Mutating a helical minibinder against a PadR family regulator

The starting design was an 87-residue helical minibinder, modelled against a PadR family transcriptional regulator from Eubacteriales. All structures and binding effects described here were computed, and none was measured in a laboratory.

Target sequence: MAEEIKEKKCACKGGNLDRFIQPIILLILAEEADTGYGVFKKMGEFSMFRESRPDATGVYRYLRIMEQRELLEQFESREAENKYKMKYRITKEGRECLANWKVTLTAYADAISELVGRMEEKEAKGYQL

Starting design: DERERLRREFRREVNEFIDRALPEFQRADRDGNRRDLEIFHEVMEGDDDGEEAIAQASPRVQDLLRRQLRELEEIQERFRRRLERAQ

Structure prediction before any mutation:
Amino acid sequence: MAEEIKEKKCACKGGNLDRFIQPIILLILAEEADTGYGVFKKMGEFSMFRESRPDATGVYRYLRIMEQRELLEQFESREAENKYKMKYRITKEGRECLANWKVTLTAYADAISELVGRMEEKEAKGYQL
Amino acid sequence: DERERLRREFRREVNEFIDRALPEFQRADRDGNRRDLEIFHEVMEGDDDGEEAIAQASPRVQDLLRRQLRELEEIQERFRRRLERAQ
């Protein structure tokens, strides 16, 4: 049981990318309002998700939570006389959150570069990694 | 205003429907087929021809998807009629 849970969430194999789902959703919706399924499809365009893409249900859950936190708002889009799609659009609060994410993600990138650099130094000195 | 109230009720009703429909679908789709789950969301989002998408799903879940789609369409039709009366 513990081994299965650990294996499914082992970050060393490129998993556990959940922390990036929210800023990517905000980025997608900052360009254009879309359905939950539309967001899910556009998330697949990001290289980090090529081999570890969250399923559609997971994306739906994030959208609902983000809407509850007022980062997004849901609205019905009239697509034809008798047809409505449920779409999300980014709010002013969501745009502010996205701006904060850019700062946070820049710091992550710098931190990750430092960590990799330290690993490379160890290898150059003959440490076994 | 009444039109905004109707819109909020519609959004709540659709969200509640999806919350009930998704677990029911997942129980019927026992193999956890990723493509079938994507088709469920495609059908419920109203993207393209619903019947065409359903035909691509596993035969085991096609009738369930058709019933769920009809239920969603009834919610949408009720909203349309109520919104027209509120004008």

The binder's first helix lay across the target's strands at Q74, E76 and M86 and reached the target helix bearing T57, Y60 and R64. Its second helix ran past target Y37, F40 and R53, the loop after it met target K83 and K85, and its fourth helix rested against target N82 and Y84. Each trial mutated the working design, meaning the best so far, and was compared with it. Mutations always refer to binder residues.

Trial 1 made D19L in the first helix, where the aspartate formed a salt bridge with target R64. Predicted affinity fell. Leucine still packed against the arginine, but nonpolar contact was probably a poor substitute for a matching charge.

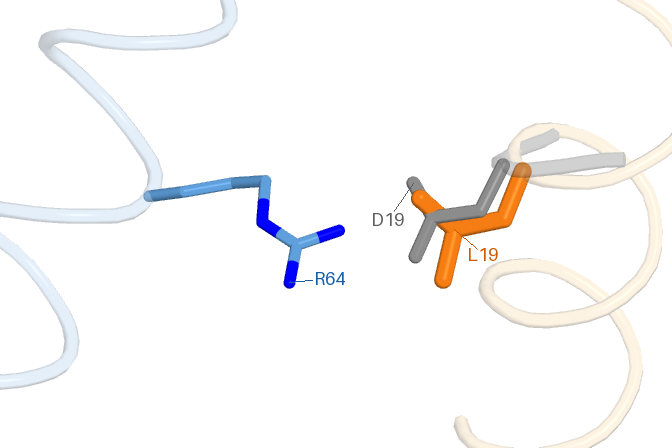
D19L beside target R64, with the old side chain in gray, the new one in orange and target residues in blue. Only one of the repeated predictions is pictured each time, with dashes for its possible hydrogen bonds; the discussion ignores those that don't recur across predictions.

Trial 2 tested R34K in the second helix. The arginine hydrogen-bonded to the backbone of target R53 and packed against target D55, while sitting near R53's positive charge. Predicted binding was about the same. Lysine made no lasting contact, which suggests that the arginine's attractions were worth little or were offset by repulsion.

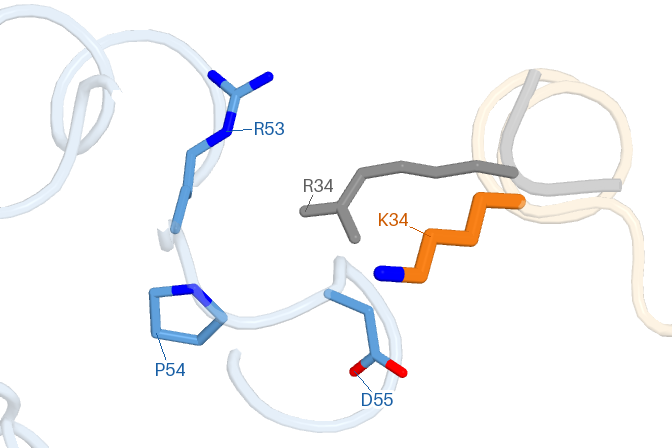
R34K with target R53, P54 and D55.

Trial 3, R11T, replaced a first-helix arginine that lay against target Q74 and M86 and formed a salt bridge with target E76. The variant was expected to be a weaker binder. Threonine kept the packing but lost the salt bridge, the likely cost of a short, neutral side chain.

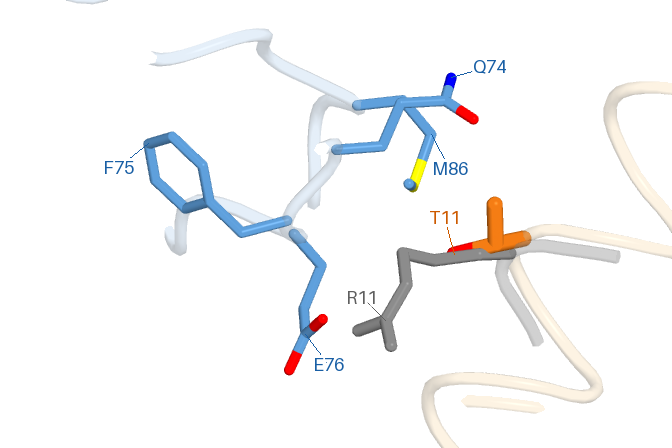
R11T with target Q74, F75, E76 and M86.

Trial 4 introduced H41Y in the second helix. The histidine nestled among target Y37, A56 and Y60 and hydrogen-bonded to target T57. Predicted affinity rose, and H41Y entered the working design. Tyrosine gave up the Y37 contact, kept the others and added packing against T57, while binder R11 gained contact with target F75. The larger ring may have covered this helical surface better while still offering a polar group.

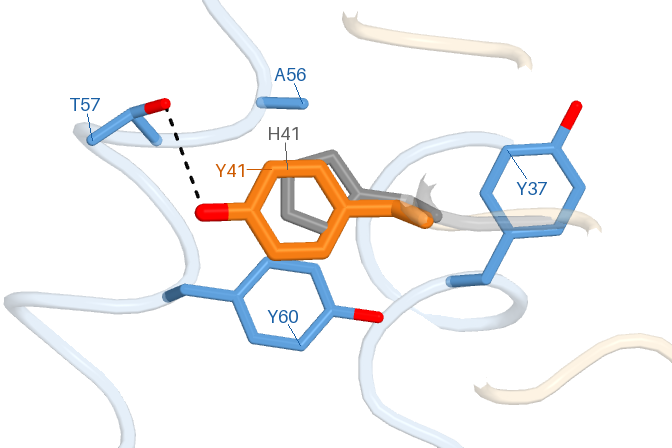
H41Y with target Y37, A56, T57 and Y60.

Trial 5 paired Q26H with R80K. In the first helix, Q26 only grazed target T57; in the fourth, R80 packed against target E81 and N82 and hydrogen-bonded to N82. Predicted affinity held roughly level. Histidine had no persistent partner and lysine just brushed target N82 and Y84, so the original contacts seemed dispensable.

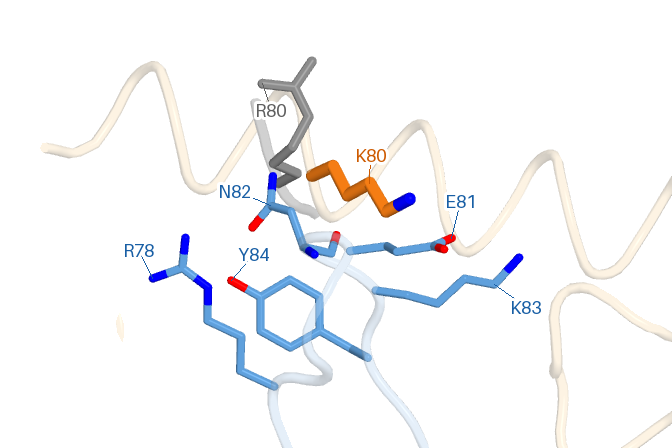
R80K with target R78, E81, N82, K83 and Y84.

In trial 6, F10A removed a first-helix ring that sat against target E76, Y84 and M86. Predicted binding was far weaker. The variant could not be placed on the target with confidence, leaving no new contacts to interpret. Alanine presumably left a gap where the ring had anchored the helix to the strands.

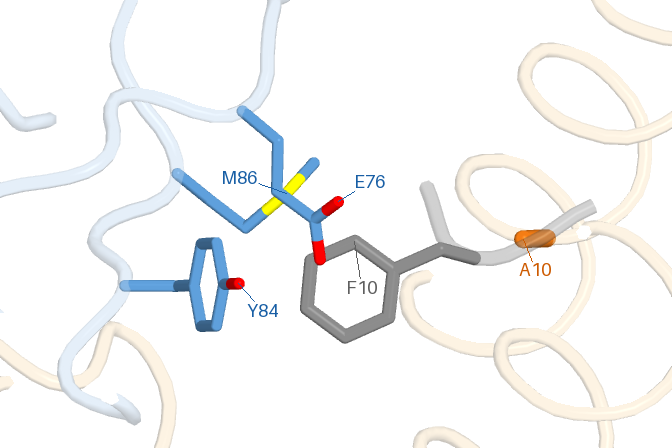
F10A with target E76, Y84 and M86.

Trial 7 combined R34W and E42F in the second helix. R34 bonded to the backbone of target R53 and P54 and touched target D55, while E42 packed against and hydrogen-bonded to target Y37. The pair was expected to leave affinity essentially unchanged. Tryptophan lay on P54 and D55, and phenylalanine on Y37. Aromatic packing may have made up for the lost hydrogen bonds, or neither position mattered much.

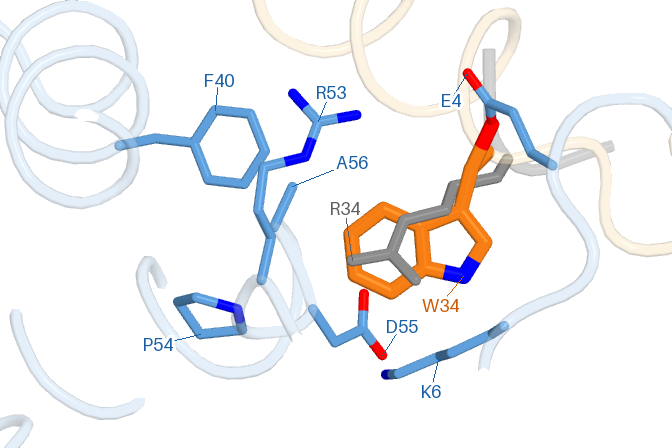
R34W with target E4, K6, F40, R53, P54, D55 and A56.

Trial 8 made N15D/D47T. N15, in the first helix, hydrogen-bonded to target Q74, and the loop residue D47 was in marginal contact with target K83 and K85. Predicted affinity dropped. The new aspartate lost the hydrogen bond and sat near the negative charge of target E67, while threonine scarcely reached K83. Repulsion was a plausible cause, though neither mutation was tested alone.

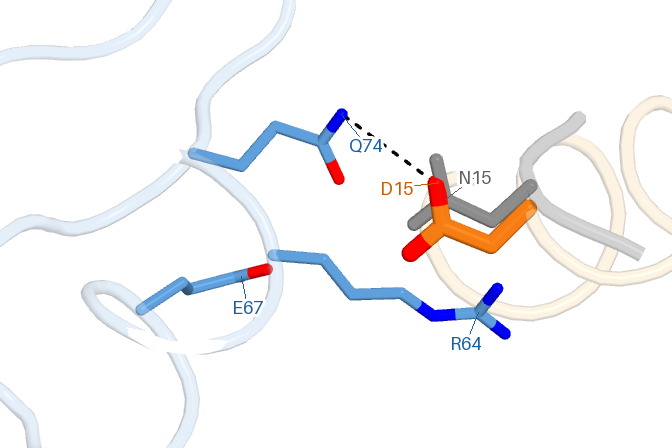
N15D with target R64, E67 and Q74.

Trial 9 tested E38L, at a second-helix glutamate that leaned on target F40 and formed a salt bridge with target R53. The mutation was expected to reduce affinity. Leucine packed against target Y37 and F40, but the salt bridge disappeared, as did binder R34's bond to the R53 backbone. This spot beside an arginine apparently suited an acid better than a hydrophobe.

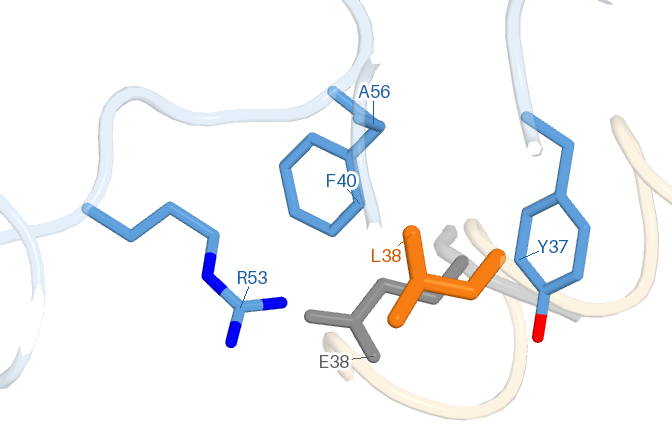
E38L with target Y37, F40, R53 and A56.

Trial 10 joined R35K and F79L. R35, in the second helix, lightly touched target Y37, and F79, in the fourth, packed against target E76 and Y84. Predicted binding was weaker. Lysine made no stable contact, and leucine retained only Y84. The smaller side chain at 79 may have covered the strands less well, although R35K could have shared the blame.

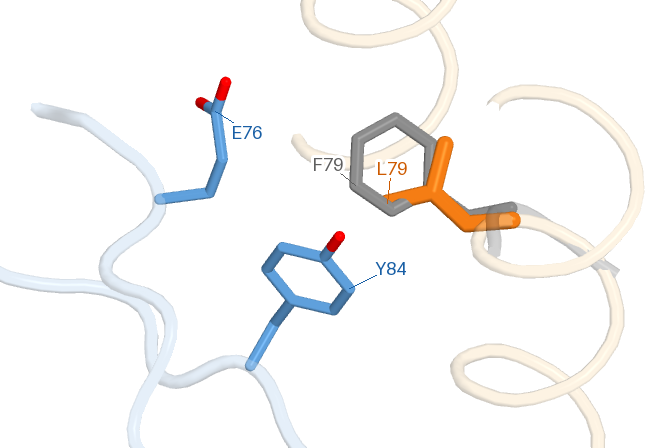
F79L with target E76 and Y84.

Trial 11 made F10Q, again replacing the ring that lay against target E76, Y84 and M86. Predicted affinity fell sharply. Glutamine hardly reached E76, and binder R7 lost its packing and salt bridge with that residue too. With both alanine and glutamine faring badly, the position appeared to need a large hydrophobic side chain, which may also have steadied its neighbors.

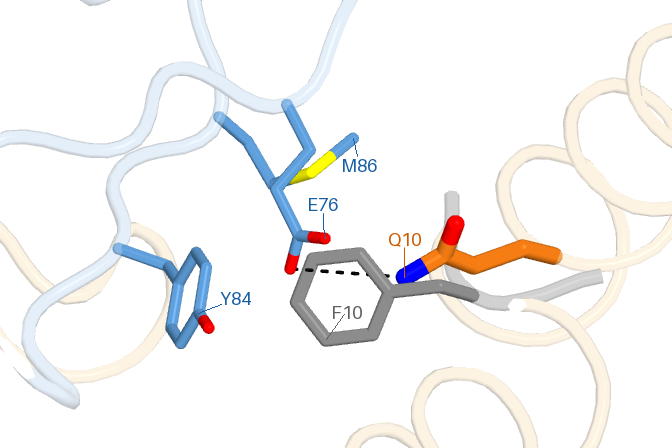
F10Q with target E76, Y84 and M86.

Trial 12, E42D, shortened the second-helix glutamate that touched and hydrogen-bonded to target Y37. There was little change in predicted affinity. Aspartate kept the packing without the hydrogen bond, as phenylalanine had, suggesting that the bond contributed little.

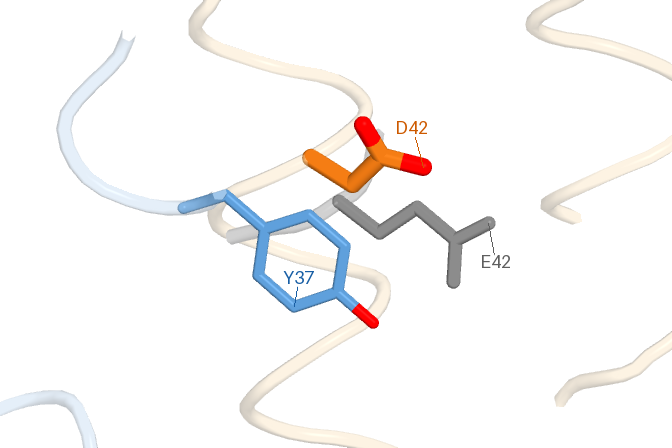
E42D with target Y37.

Trial 13 made Q76H/R80A in the fourth helix. Binder Q76 hydrogen-bonded to the backbone of target Y84, while R80 lay against target E81 and N82 and bonded to N82. The variant was expected to be a stronger binder, and both mutations were carried forward. Histidine preserved the backbone bond and added packing against Y84, and alanine still touched N82. A ring able to both bond and pack was an attractive explanation, but removing the long, flexible arginine might also have helped.

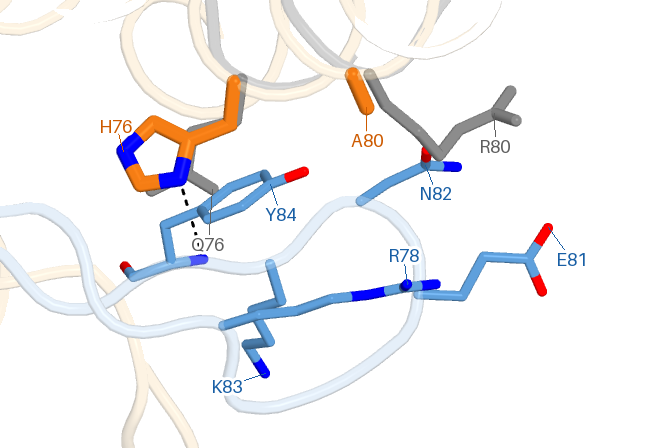
Q76H/R80A with target R78, E81, N82, K83 and Y84.

Trial 14 combined I18E and R34N. I18, in the first helix, by then had no consistent target contact, while R34 bonded to the backbone of target R53 and touched target D55. Predicted affinity declined. Glutamate only skimmed target R64, asparagine found no partner, and binder F10 lost contact with target Y84. Since lysine had shed the contacts at 34 harmlessly, suspicion fell on the new charge at 18, though the two were not separated.

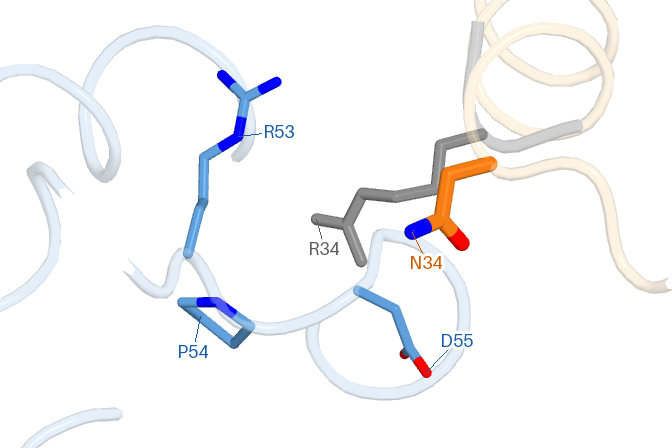
R34N with target R53, P54 and D55.

Trial 15 placed G46W/D47K in the loop after the second helix. G46 had faint contact with target K83 and Y84, and D47 now packed against target K85 in a salt bridge. The pair was expected to reduce affinity. Tryptophan lay against K83, but the new lysine barely met K85. Reversing the charge beside the target's lysines probably hurt, and losing glycine may have strained the loop.

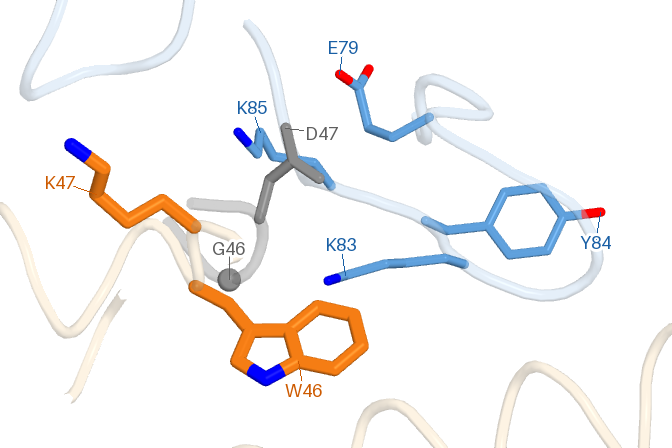
G46W/D47K with target E79, K83, Y84 and K85.

Trial 16 tested R27V, at a first-helix position with no regular target contact. Predicted binding stayed much the same. Valine made no steady contact either, as would fit a position outside the interface.

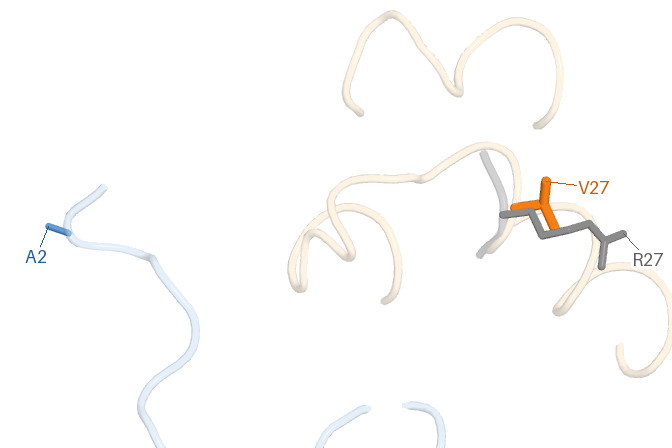
R27V with target A2.

Trial 17 made R7M in the first helix, where the arginine packed against target E76 and formed a salt bridge with it. The variant was expected to be a much weaker binder. Methionine kept the packing without the charge pair, and binder F10, R11 and N15 lost contact with target Y84, F75 and R64, respectively. The salt bridge likely helped to seat the whole helix.

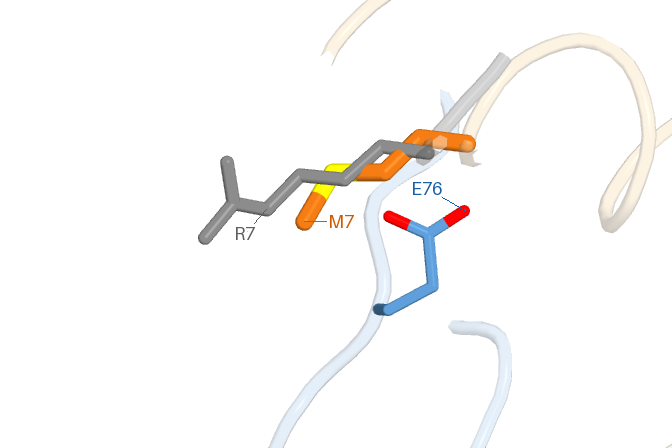
R7M with target E76.

Trial 18, E45D, shortened a second-helix glutamate that packed against target Y37 and hydrogen-bonded to target Y60 and the backbone of target G36. The mutation was expected to enhance affinity and joined the working design. Aspartate kept both hydrogen bonds, added another to the Y37 backbone and packed against target T35 and Y60, while its own backbone bonded to that of target M86. Binder R35 also gained a bond to Y37. The shorter acid probably fitted better at the start of this target helix, where exposed backbone amides welcome a negative charge. That seemed to outweigh the loss of binder E38's salt bridge with target R53.

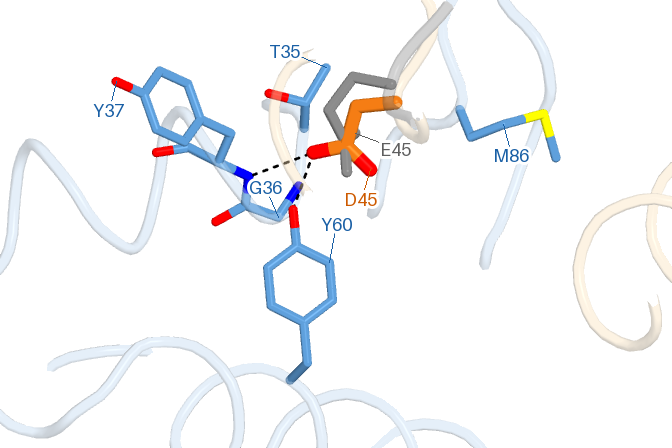
E45D with target T35, G36, Y37, Y60 and M86.

Trial 19 made E77R in the fourth helix, where the glutamate rested against target N82. Predicted affinity was about unchanged, and the working design stayed as it was. Arginine touched the same neutral residue, so charge appeared to matter little there.

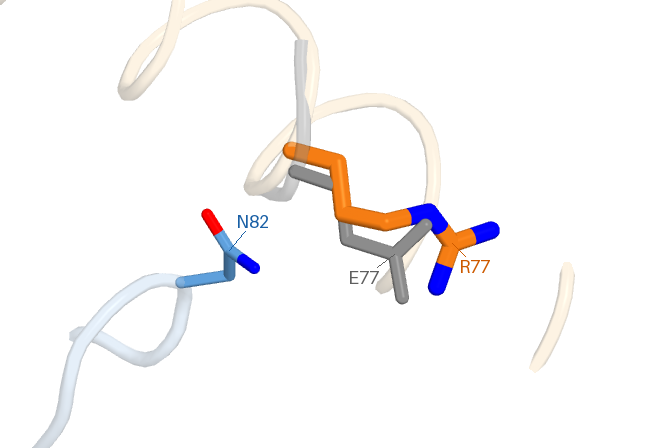
E77R with target N82.

The best design overall carried H41Y/E45D/Q76H/R80A. Its interface was modelled with confidence, and it was expected to bind far more strongly than the starting design.

Final design: DERERLRREFRREVNEFIDRALPEFQRADRDGNRRDLEIFYEVMDGDDDGEEAIAQASPRVQDLLRRQLRELEEIHERFARRLERAQ

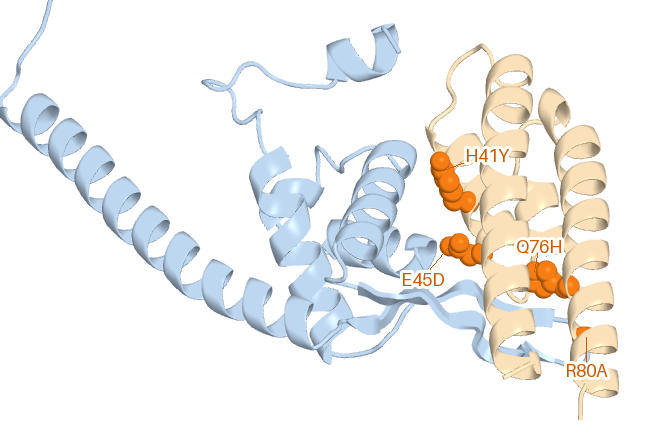
The final complex, with the target in pale blue, the binder in pale orange and the side chains that differ from the start as orange spheres.

On the target's strands, the predictions favored a large hydrophobic ring at binder position 10, against target E76, Y84 and M86, flanked by arginines at 7 and 11 that paired with E76. Replacing F10 or R7 caused the largest predicted losses. On the target's helices, they favored tyrosine at binder position 41 against A56, T57 and Y60, a short acid at 45 bonding to Y60 and the G36 and Y37 backbone, and acids at 19 and 38, near R64 and R53.

Less certainly, because these mutations came in pairs, the predictions favored histidine at binder position 76 with alanine at 80, phenylalanine at 79, neutral asparagine at 15, and the original glycine and aspartate at 46 and 47. Binder positions 27, 34, 42 and 77 tolerated substitution without improving. The changes to avoid were shrinking the anchoring ring, trading a salt bridge for packing alone and, probably, placing like charges beside target E67 or K85.